The target is a C-type lectin domain-containing protein from Decapoda.

Target sequence: MKAMILLAGILLFAGGQGCDVGWVQIQESCFMFHMNVMLSWQDARAFCQDSESDLAKVVDGDTHRGVYVYIHTYGLSGSFWLGASDTASEGDWVWVTDDTRVEKGTPYWALGYNIFGFNQEPTGGPDENCLALDEERKYFFNDASCNLTYHPICMK

Starting minibinder sequence: MLEEIRKLIEEFFKEIDVDDELRRKYEKGFDRLLEVLEENENSSKSKLLDLAYEELIEIQEIYIENRDPDVHKAFFKVARKVSKVLKQ

The predicted pose of the binder on its target:
């Protein structure tokens, strides 16, 4: 049976290349964009963990582009939670799945805007400790309050 | 203001090495930034910053097609300097 699912005449790799049904392959991992729920960061993480996964880790440009293209191809909206936080040590962003450091600077962090002008994110300080793909920032990385409710992106 | 920002944009283009198609996308993006600022030249500083930020976010999106870290670094440098000029 072909692993490829066609949606609206668009070529998709969902559940077919080593990914379960409903999951899409982006690079070497399987992703699921949960559009029917919006949860706090902690609840979004728990939601992913209930399906033997965790919030997505986006560590390279090809993965970031793949996520961006998926969102736009299927007209998804809203912001998304990713699996990183600096809660343990402010300013020290880590991927919660393996405690590796989130790369600061280019290429993933969005241009920010505060009273000091334009600077690359993260700039939100101790009240914004969770990592989002921010719709208003064209799905680049932004630090956000963990209590905001966004869509989970799960990865396995 | 506009002349200073135009000079900053020229510095950006001297620092990047991209193909002609991608270069034209950056040129179009920065041309729109200058146009918006010129059309609103008499607006408040906060309004000019808001408008410039919106255009610069559109320019950042070109990164999806351009993965050169040096180009992306040049972008943040010009963006930071534009905000400094507008805050003067």
């Amino acid at each position: 049976m072909k692993a490829m699912i066609l949606l609206a005449g668009i070529l998709l790799f969902a559940g077919g290349q080593g990914c379960d049904v409903g999951w899409v392959q982006i690079q070497e991992s399987c992703f699921m964009f949960h559009m029917n729920v919006m949860l706090s960061w902690q609840d979004a993480r728990a939601f992913c963990q209930d399906s033997e996964s965790d919030l997505a880790k986006v560590v390279d440009g090809d993965t970031h582009r793949g996520v961006y293209v998926y969102i736009h191809t299927y007209g998804l909206s809203g912001s998304f939670w990713l699996g990183a936080s600096d809660t343990a040590s402010e300013g020290d962003w880590v991927w919660v799945t393996d405690d590796t450091r989130v790369e600061k600077g280019t290429p993933y962090w969005a241009l920010g805007y505060n009273i000091f002008g334009f600077n690359q994110e993260p700039t939100g300080g101790p009240d914004e400790n969770c990592l989002a793909l921010d719709e208003e920032r064209k799905y680049f990385f932004n630090d956000a309050s963990c209590n905001l409710t966004y869509h989970p992106i799960c990865m396995k | 203001m506009l002349e200073e920002i135009r000079k900053l944009i020229e510095e950006f283009f001297k620092e990047i090495d991209v193909d002609d198609e991608l270069r034209r996308k950056y040129e179009k993006g920065f041309d729109r930034l200058l146009e918006v600022l010129e059309e609103n030249e008499n607006s408040s500083k906060s309004k000019l910053l808001d408008l410039a930020y919106e255009e610069l976010i559109e320019i950042q999106e070109i990164y999806i097609e351009n993965r050169d870290p040096d180009v992306h670094k040049a972008f943040f440098k010009v963006a930071r300097k534009v905000s400094k000029v507008l805050k003067q």

All structures here are models, and every statement about binding is a prediction drawn from a modeled interface, not a measurement.

## Variant 1: E58W

E58W leaves predicted affinity about the same. In the binder's third helix, E58 forms a salt bridge with target K138, and tryptophan instead rests against that lysine. Either the new contact makes up for the lost charge pair, or neither matters much. The starting design remains the current lead.

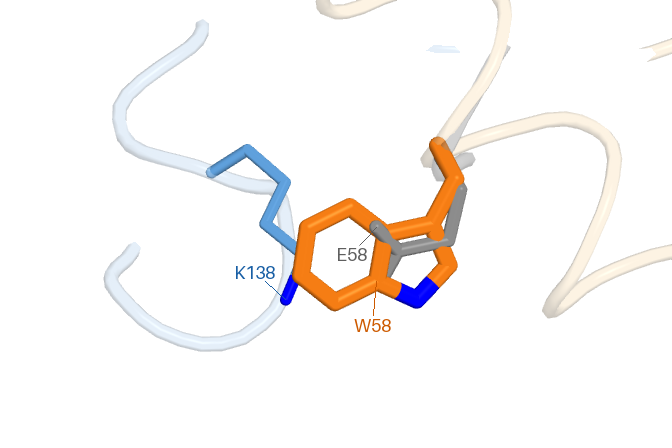
E58W beside target K138, with the old side chain in gray, the new one in orange and target residues in blue. In every panel, a dashed line is a polar contact in that particular model; the discussion ignores those that don't recur across predictions.

## Variant 2: F76W

F76W is predicted to impair binding severely. From the binder's fourth helix, F76 nestles against target A110, L111 and Q120. Tryptophan loses that fit and only grazes target T106 and Q120. The larger double ring probably cannot settle where the phenyl ring does, so extra hydrophobic bulk yields less contact. The mutation is dropped.

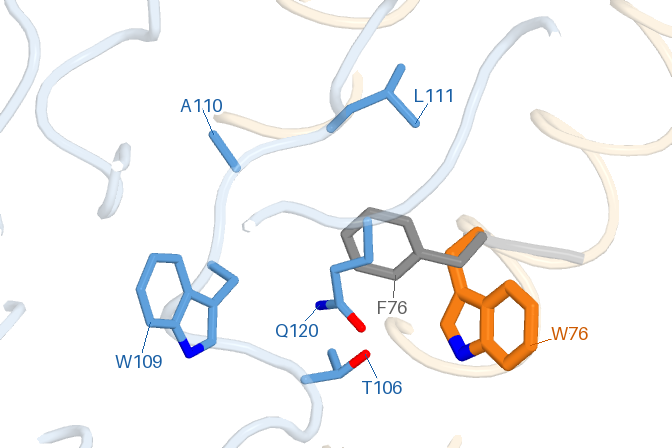
F76W with target T106, W109, A110, L111 and Q120.

## Variant 3: Y53R/E61K/F76H

Y53R/E61K/F76H is strongly disfavored by the calculation. In the current lead, binder Y53 lies against target L111, G112, Y113 and F118, binder E61 hydrogen-bonds to target Y68 and touches K138, and binder F76 covers target L111 and its neighbors.

The variant cannot be placed reliably on the target, so its contacts are unknown. Bringing positive charges toward target R137 and K138 while replacing two aromatic contacts is plausibly costly, but no single mutation can be blamed. None is kept.

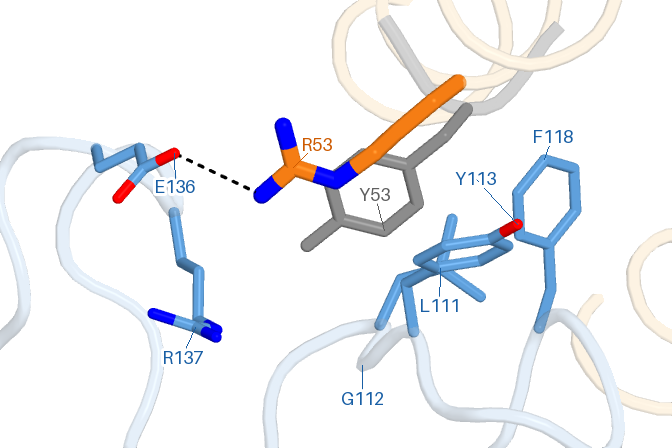
The Y53R site with target L111, G112, Y113, F118, E136 and R137.

## Variant 4: I64M

With I64M, predicted affinity is higher. Near the end of the binder's third helix, I64 touches target Y68 and F140 and shares a backbone hydrogen bond with target R65. Methionine keeps all of this and also reaches target H64. Its longer, unbranched side chain probably follows this aromatic surface better than isoleucine can. This variant becomes the current lead.

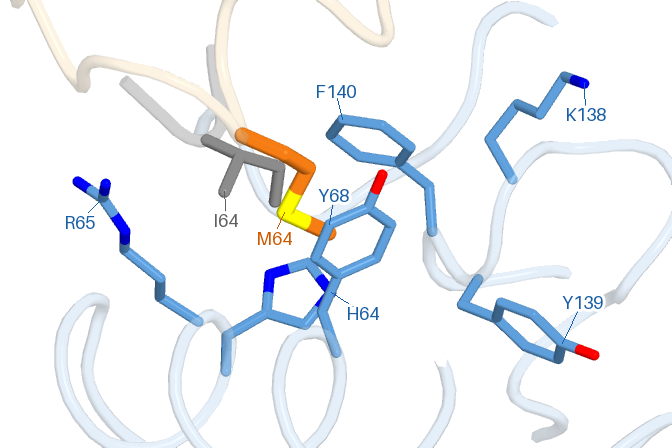
I64M among target H64, R65, Y68, K138, Y139 and F140.

## Variant 5: D50Q/F76H/S83R

D50Q/F76H/S83R is expected to be a much weaker binder. Binder D50 hydrogen-bonds to target Y113, which glutamine merely brushes. H76 retains target L111 and Q120 but trades A110 for T106. R83 keeps the serine's bond to the target F118 backbone and adds one to N119, while losing G117.

Elsewhere, binder L49 loses target Y113 and binder F75 loses target L111. A looser hold on these hydrophobic residues may outweigh the new bonds, though the mutations' effects cannot be separated. The current lead stands.

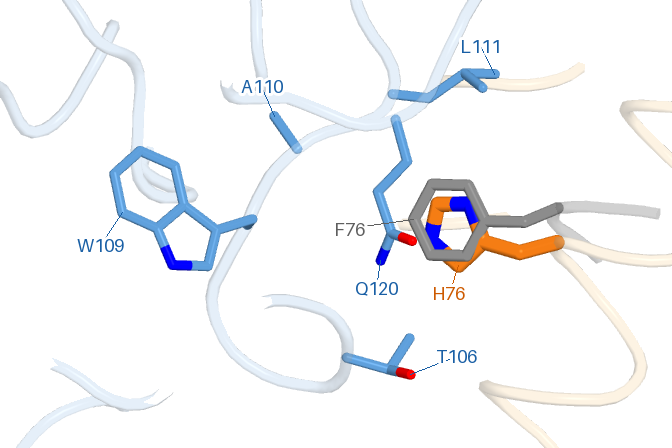
F76H with target T106, W109, A110, L111 and Q120.

## Variant 6: R67L

R67L is predicted to be helpful. In the current lead, R67 sits in the loop between the binder's third and fourth helices, touching target G61, D62 and R65 and forming a salt bridge with D62. Leucine touches the same residues without the bridge.

Removing a positive charge beside target R65 may be worth more than that ion pair. Nearby, binder M64 gains side-chain contact with target R65, and binder Q60 shifts a hydrogen bond from the backbone of target W109 to that of R137. R67L joins I64M in the current lead.

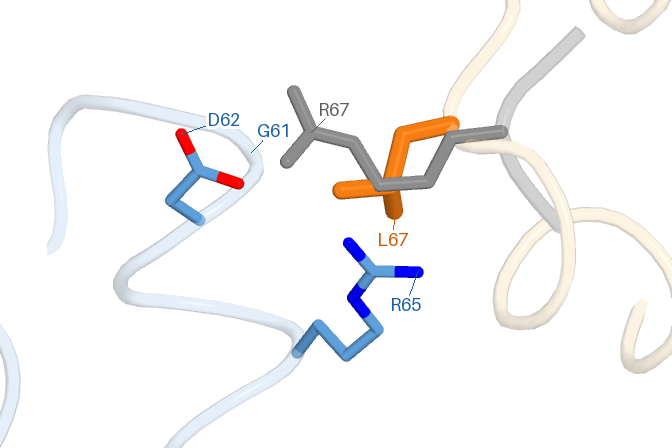
R67L beside target G61, D62 and R65.

## Variant 7: S46K/L67I/F76Y

S46K/L67I/F76Y lowers predicted affinity. Binder position 46 hardly reaches target Y113 as either serine or lysine. Isoleucine at 67 loses target D62, and binder M64 loses its side-chain contact with target R65. Y76 keeps the phenylalanine's contacts and adds hydrogen bonds to the backbone of target W109 and L111.

Those bonds do not rescue the combination. The cost could lie in a poorer fit at the loop or in burying a hydroxyl, which must give up its bonds to water. The variant is set aside.

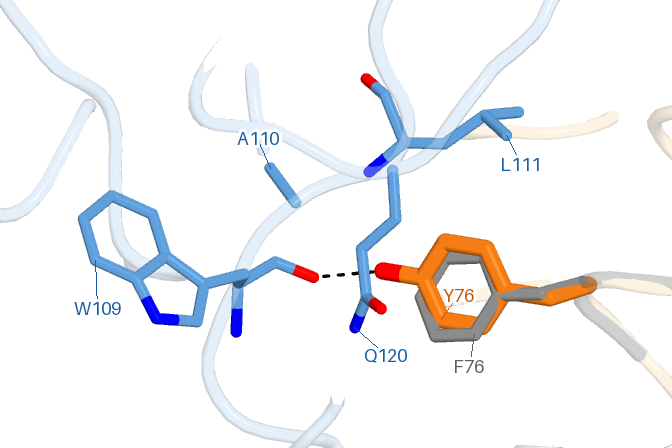
F76Y with target W109, A110, L111 and Q120.

## Variant 8: Y53R

Y53R on its own is predicted to be very harmful. The binder's tyrosine spans target L111, G112, Y113 and F118 and hydrogen-bonds to R137 and the L111 backbone. Arginine keeps only the F118 contact and puts a positive charge near target R137. Binder D50 also loses its bonds to target Y113. Both lost surface contact and repulsion could contribute, and Y53 stays.

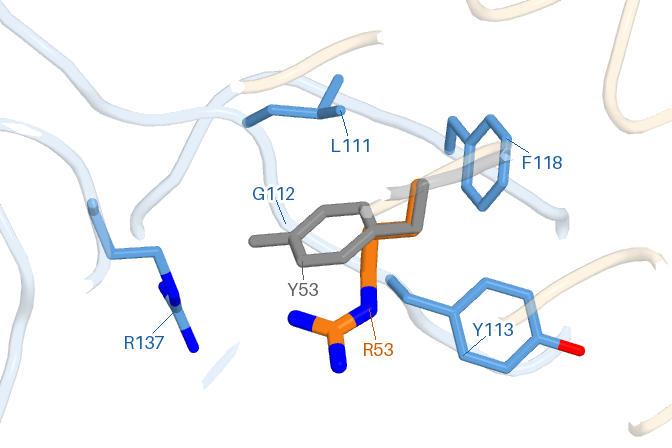
Y53R with target L111, G112, Y113, F118 and R137.

## Variant 9: Y53Q

Predicted affinity is also far lower with Y53Q. Glutamine, like arginine, touches only target F118, and the bonds from binder D50 to target Y113 disappear again. Because glutamine is neutral, repulsion cannot be the whole explanation at this position. The shared problem is more likely the loss of a broad, nonpolar side chain over this patch. The current lead is unchanged.

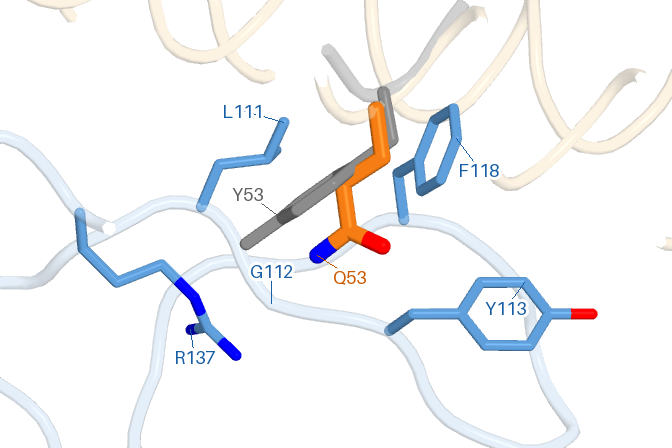
Y53Q with target L111, G112, Y113, F118 and R137.

## Variant 10: K87Y

The calculation heavily disfavors K87Y. At the end of the binder's fourth helix, K87 touches target F116 and hydrogen-bonds to the I115 backbone. Tyrosine preserves both interactions, adds a bond to the target N114 backbone and reaches G117. These contacts do not explain the drop, and they show that a richer-looking interface can still fare worse. The mutation is not kept.

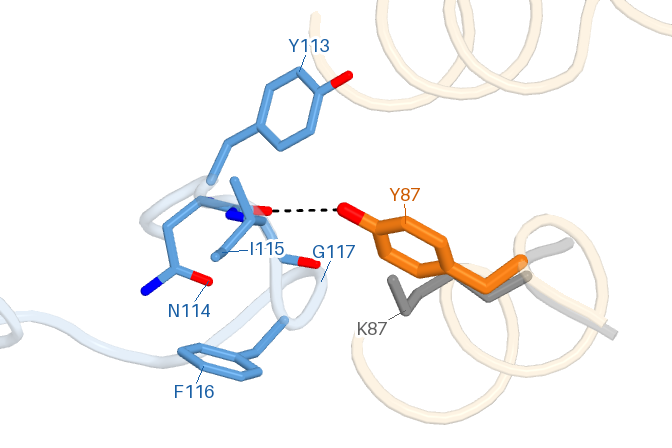
K87Y along target Y113, N114, I115, F116 and G117.

## Variant 11: Y53F/H72M/K87M

Y53F/H72M/K87M is expected to be a stronger binder. F53 gives up the tyrosine's hydrogen bonds but still covers target L111, G112, Y113 and F118, and rests against R137. In the binder's fourth helix, M72 touches target P107 as histidine did, while M87 keeps target F116 and loses the bond to I115. Binder Q60 returns to the target W109 backbone.

All three mutations make a contacting side chain less polar, which may reduce the cost of shedding water on binding. The credit belongs to the set, although the hydroxyl at 53 is evidently dispensable here. All three enter the current lead.

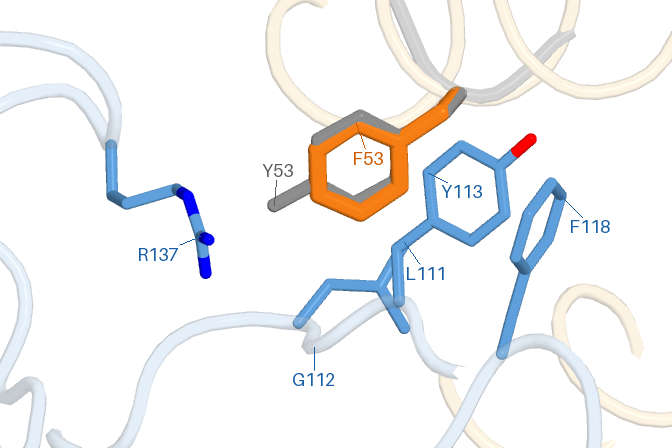
Y53F with target L111, G112, Y113, F118 and R137.

## Variant 12: I57R/M72Y/F76Y

I57R/M72Y/F76Y is predicted to weaken binding greatly. Binder I57 makes only glancing contacts in the current lead. Arginine there bonds to the target E136 backbone but crowds the like-charged R137, which binder F53 no longer touches. Y72 keeps target P107 and adds bonds to T106, W109 and Q120, while Y76 bonds to the backbone of target W109, A110 and L111.

Again, added hydrogen bonds accompany a worse prediction. Charge repulsion or two tyrosines crowding the same stretch could be responsible, but neither is isolated. The variant is discarded.

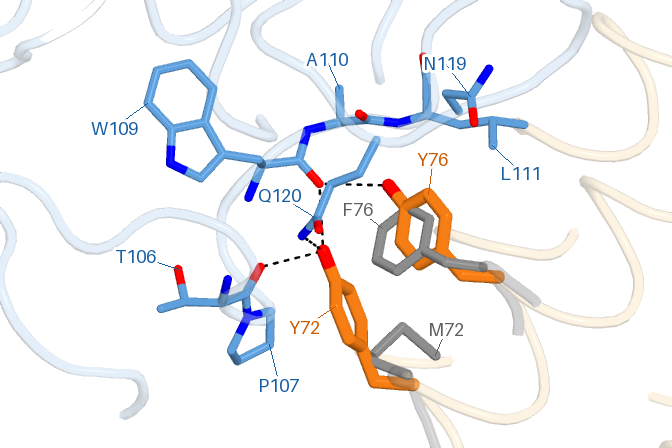
F76Y and M72Y with target T106, P107, W109, A110, L111, N119 and Q120.

## Variant 13: R80G

R80G is predicted to be harmless. In the binder's fourth helix, R80 only skims target F118 and N119, and glycine stays marginally in touch with F118. There seems to be little interaction to lose, although glycine generally makes helices less stable. With no gain, the current lead keeps R80.

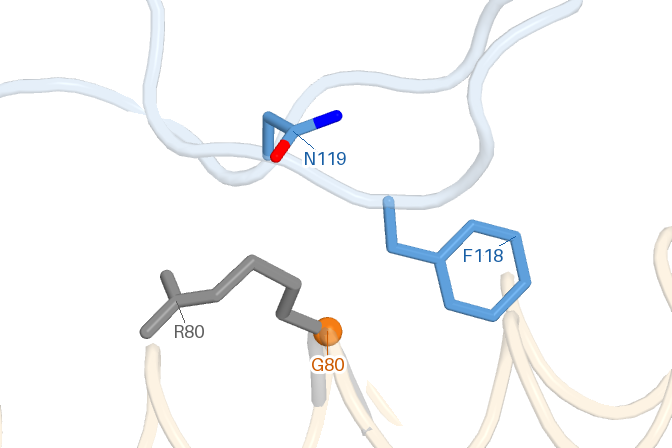
R80G near target F118 and N119.

## Variant 14: M64S

M64S is expected to bind far more weakly. The binder's methionine reaches target H64, R65, Y68 and F140, whereas serine touches only Y68. Binder L67 and P69 also lose contact with target D62 and P107, respectively. The predicted order of methionine, isoleucine, then serine suggests that this site rewards hydrophobic reach. M64 is retained.

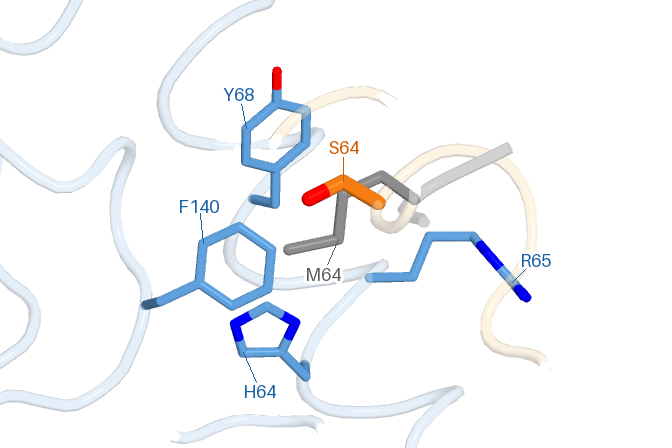
M64S with target H64, R65, Y68 and F140.

## Variant 15: E58V

E58V makes no appreciable difference to predicted affinity. The salt bridge from binder E58 to target K138 disappears, and valine finds no lasting contact in its place. Together with E58W, this suggests that the bridge contributes little, perhaps because water competes well for both charges. The current lead keeps E58.

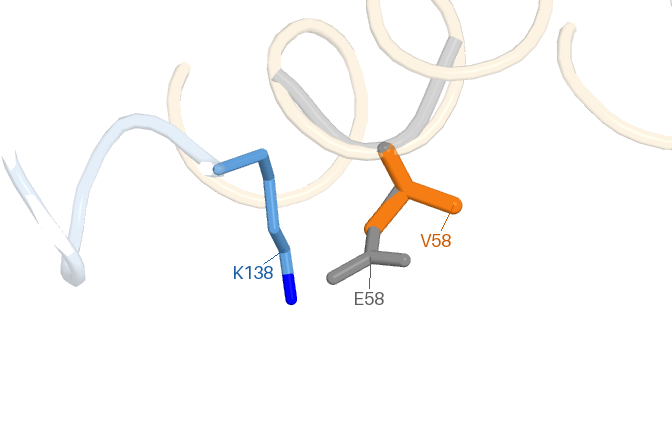
E58V near target K138.

## Variant 16: F53V

F53V is predicted to impair binding. Valine still touches target L111, Y113 and F118 but no longer reaches G112 or R137, and binder D50 loses its bond to target Y113. The penalty is milder than those of arginine and glutamine in an earlier lead. Nonpolar character thus appears to preserve part of the interaction, while a ring covers the patch more fully. F53 stays.

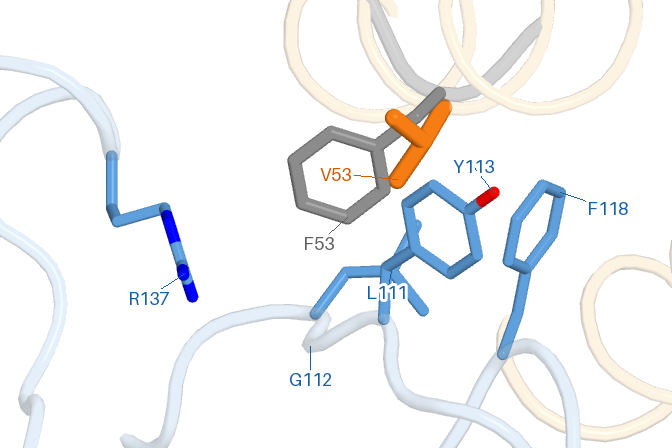
F53V with target L111, G112, Y113, F118 and R137.

## What this target wants

The best design overall is variant 11, which carries Y53F/I64M/R67L/H72M/K87M and has a confidently modeled interface. Its predicted affinity is far higher than that of the starting design.

Final sequence: MLEEIRKLIEEFFKEIDVDDELRRKYEKGFDRLLEVLEENENSSKSKLLDLAFEELIEIQEIYMENLDPDVMKAFFKVARKVSKVLMQ

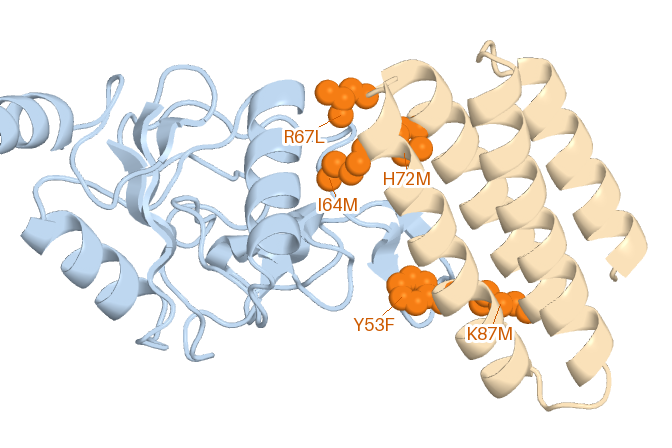
The final complex, with the target in pale blue, the binder in pale orange and side chains that differ from the start as orange spheres.

The predictions favor well-fitted hydrophobic side chains at three main binder positions. Position 53 needs an aromatic ring over target L111, G112, Y113 and F118. Position 64 suits a long, flexible methionine against target H64, Y68 and F140. Position 76 does best with phenylalanine against target A110, L111 and Q120. Tryptophan is disfavored there, and histidine and tyrosine appear only in disfavored combinations.

Around these, the calculation prefers leucine to arginine at binder position 67, beside target R65, and favors methionines at 72 and 87 as part of a set with F53. The final model also keeps hydrogen bonds from binder D50, Q60, E61 and S83, none of which is tested alone. Binder positions 58 and 80 tolerate the changes tried.

The predictions argue against small or strongly polar side chains at binder positions 53 and 64, tyrosine at 87 and, more tentatively, positive charge near target R65 or R137. Extra hydrogen bonds and salt bridges are a poor guide to predicted affinity here, where close nonpolar fit appears to count for more.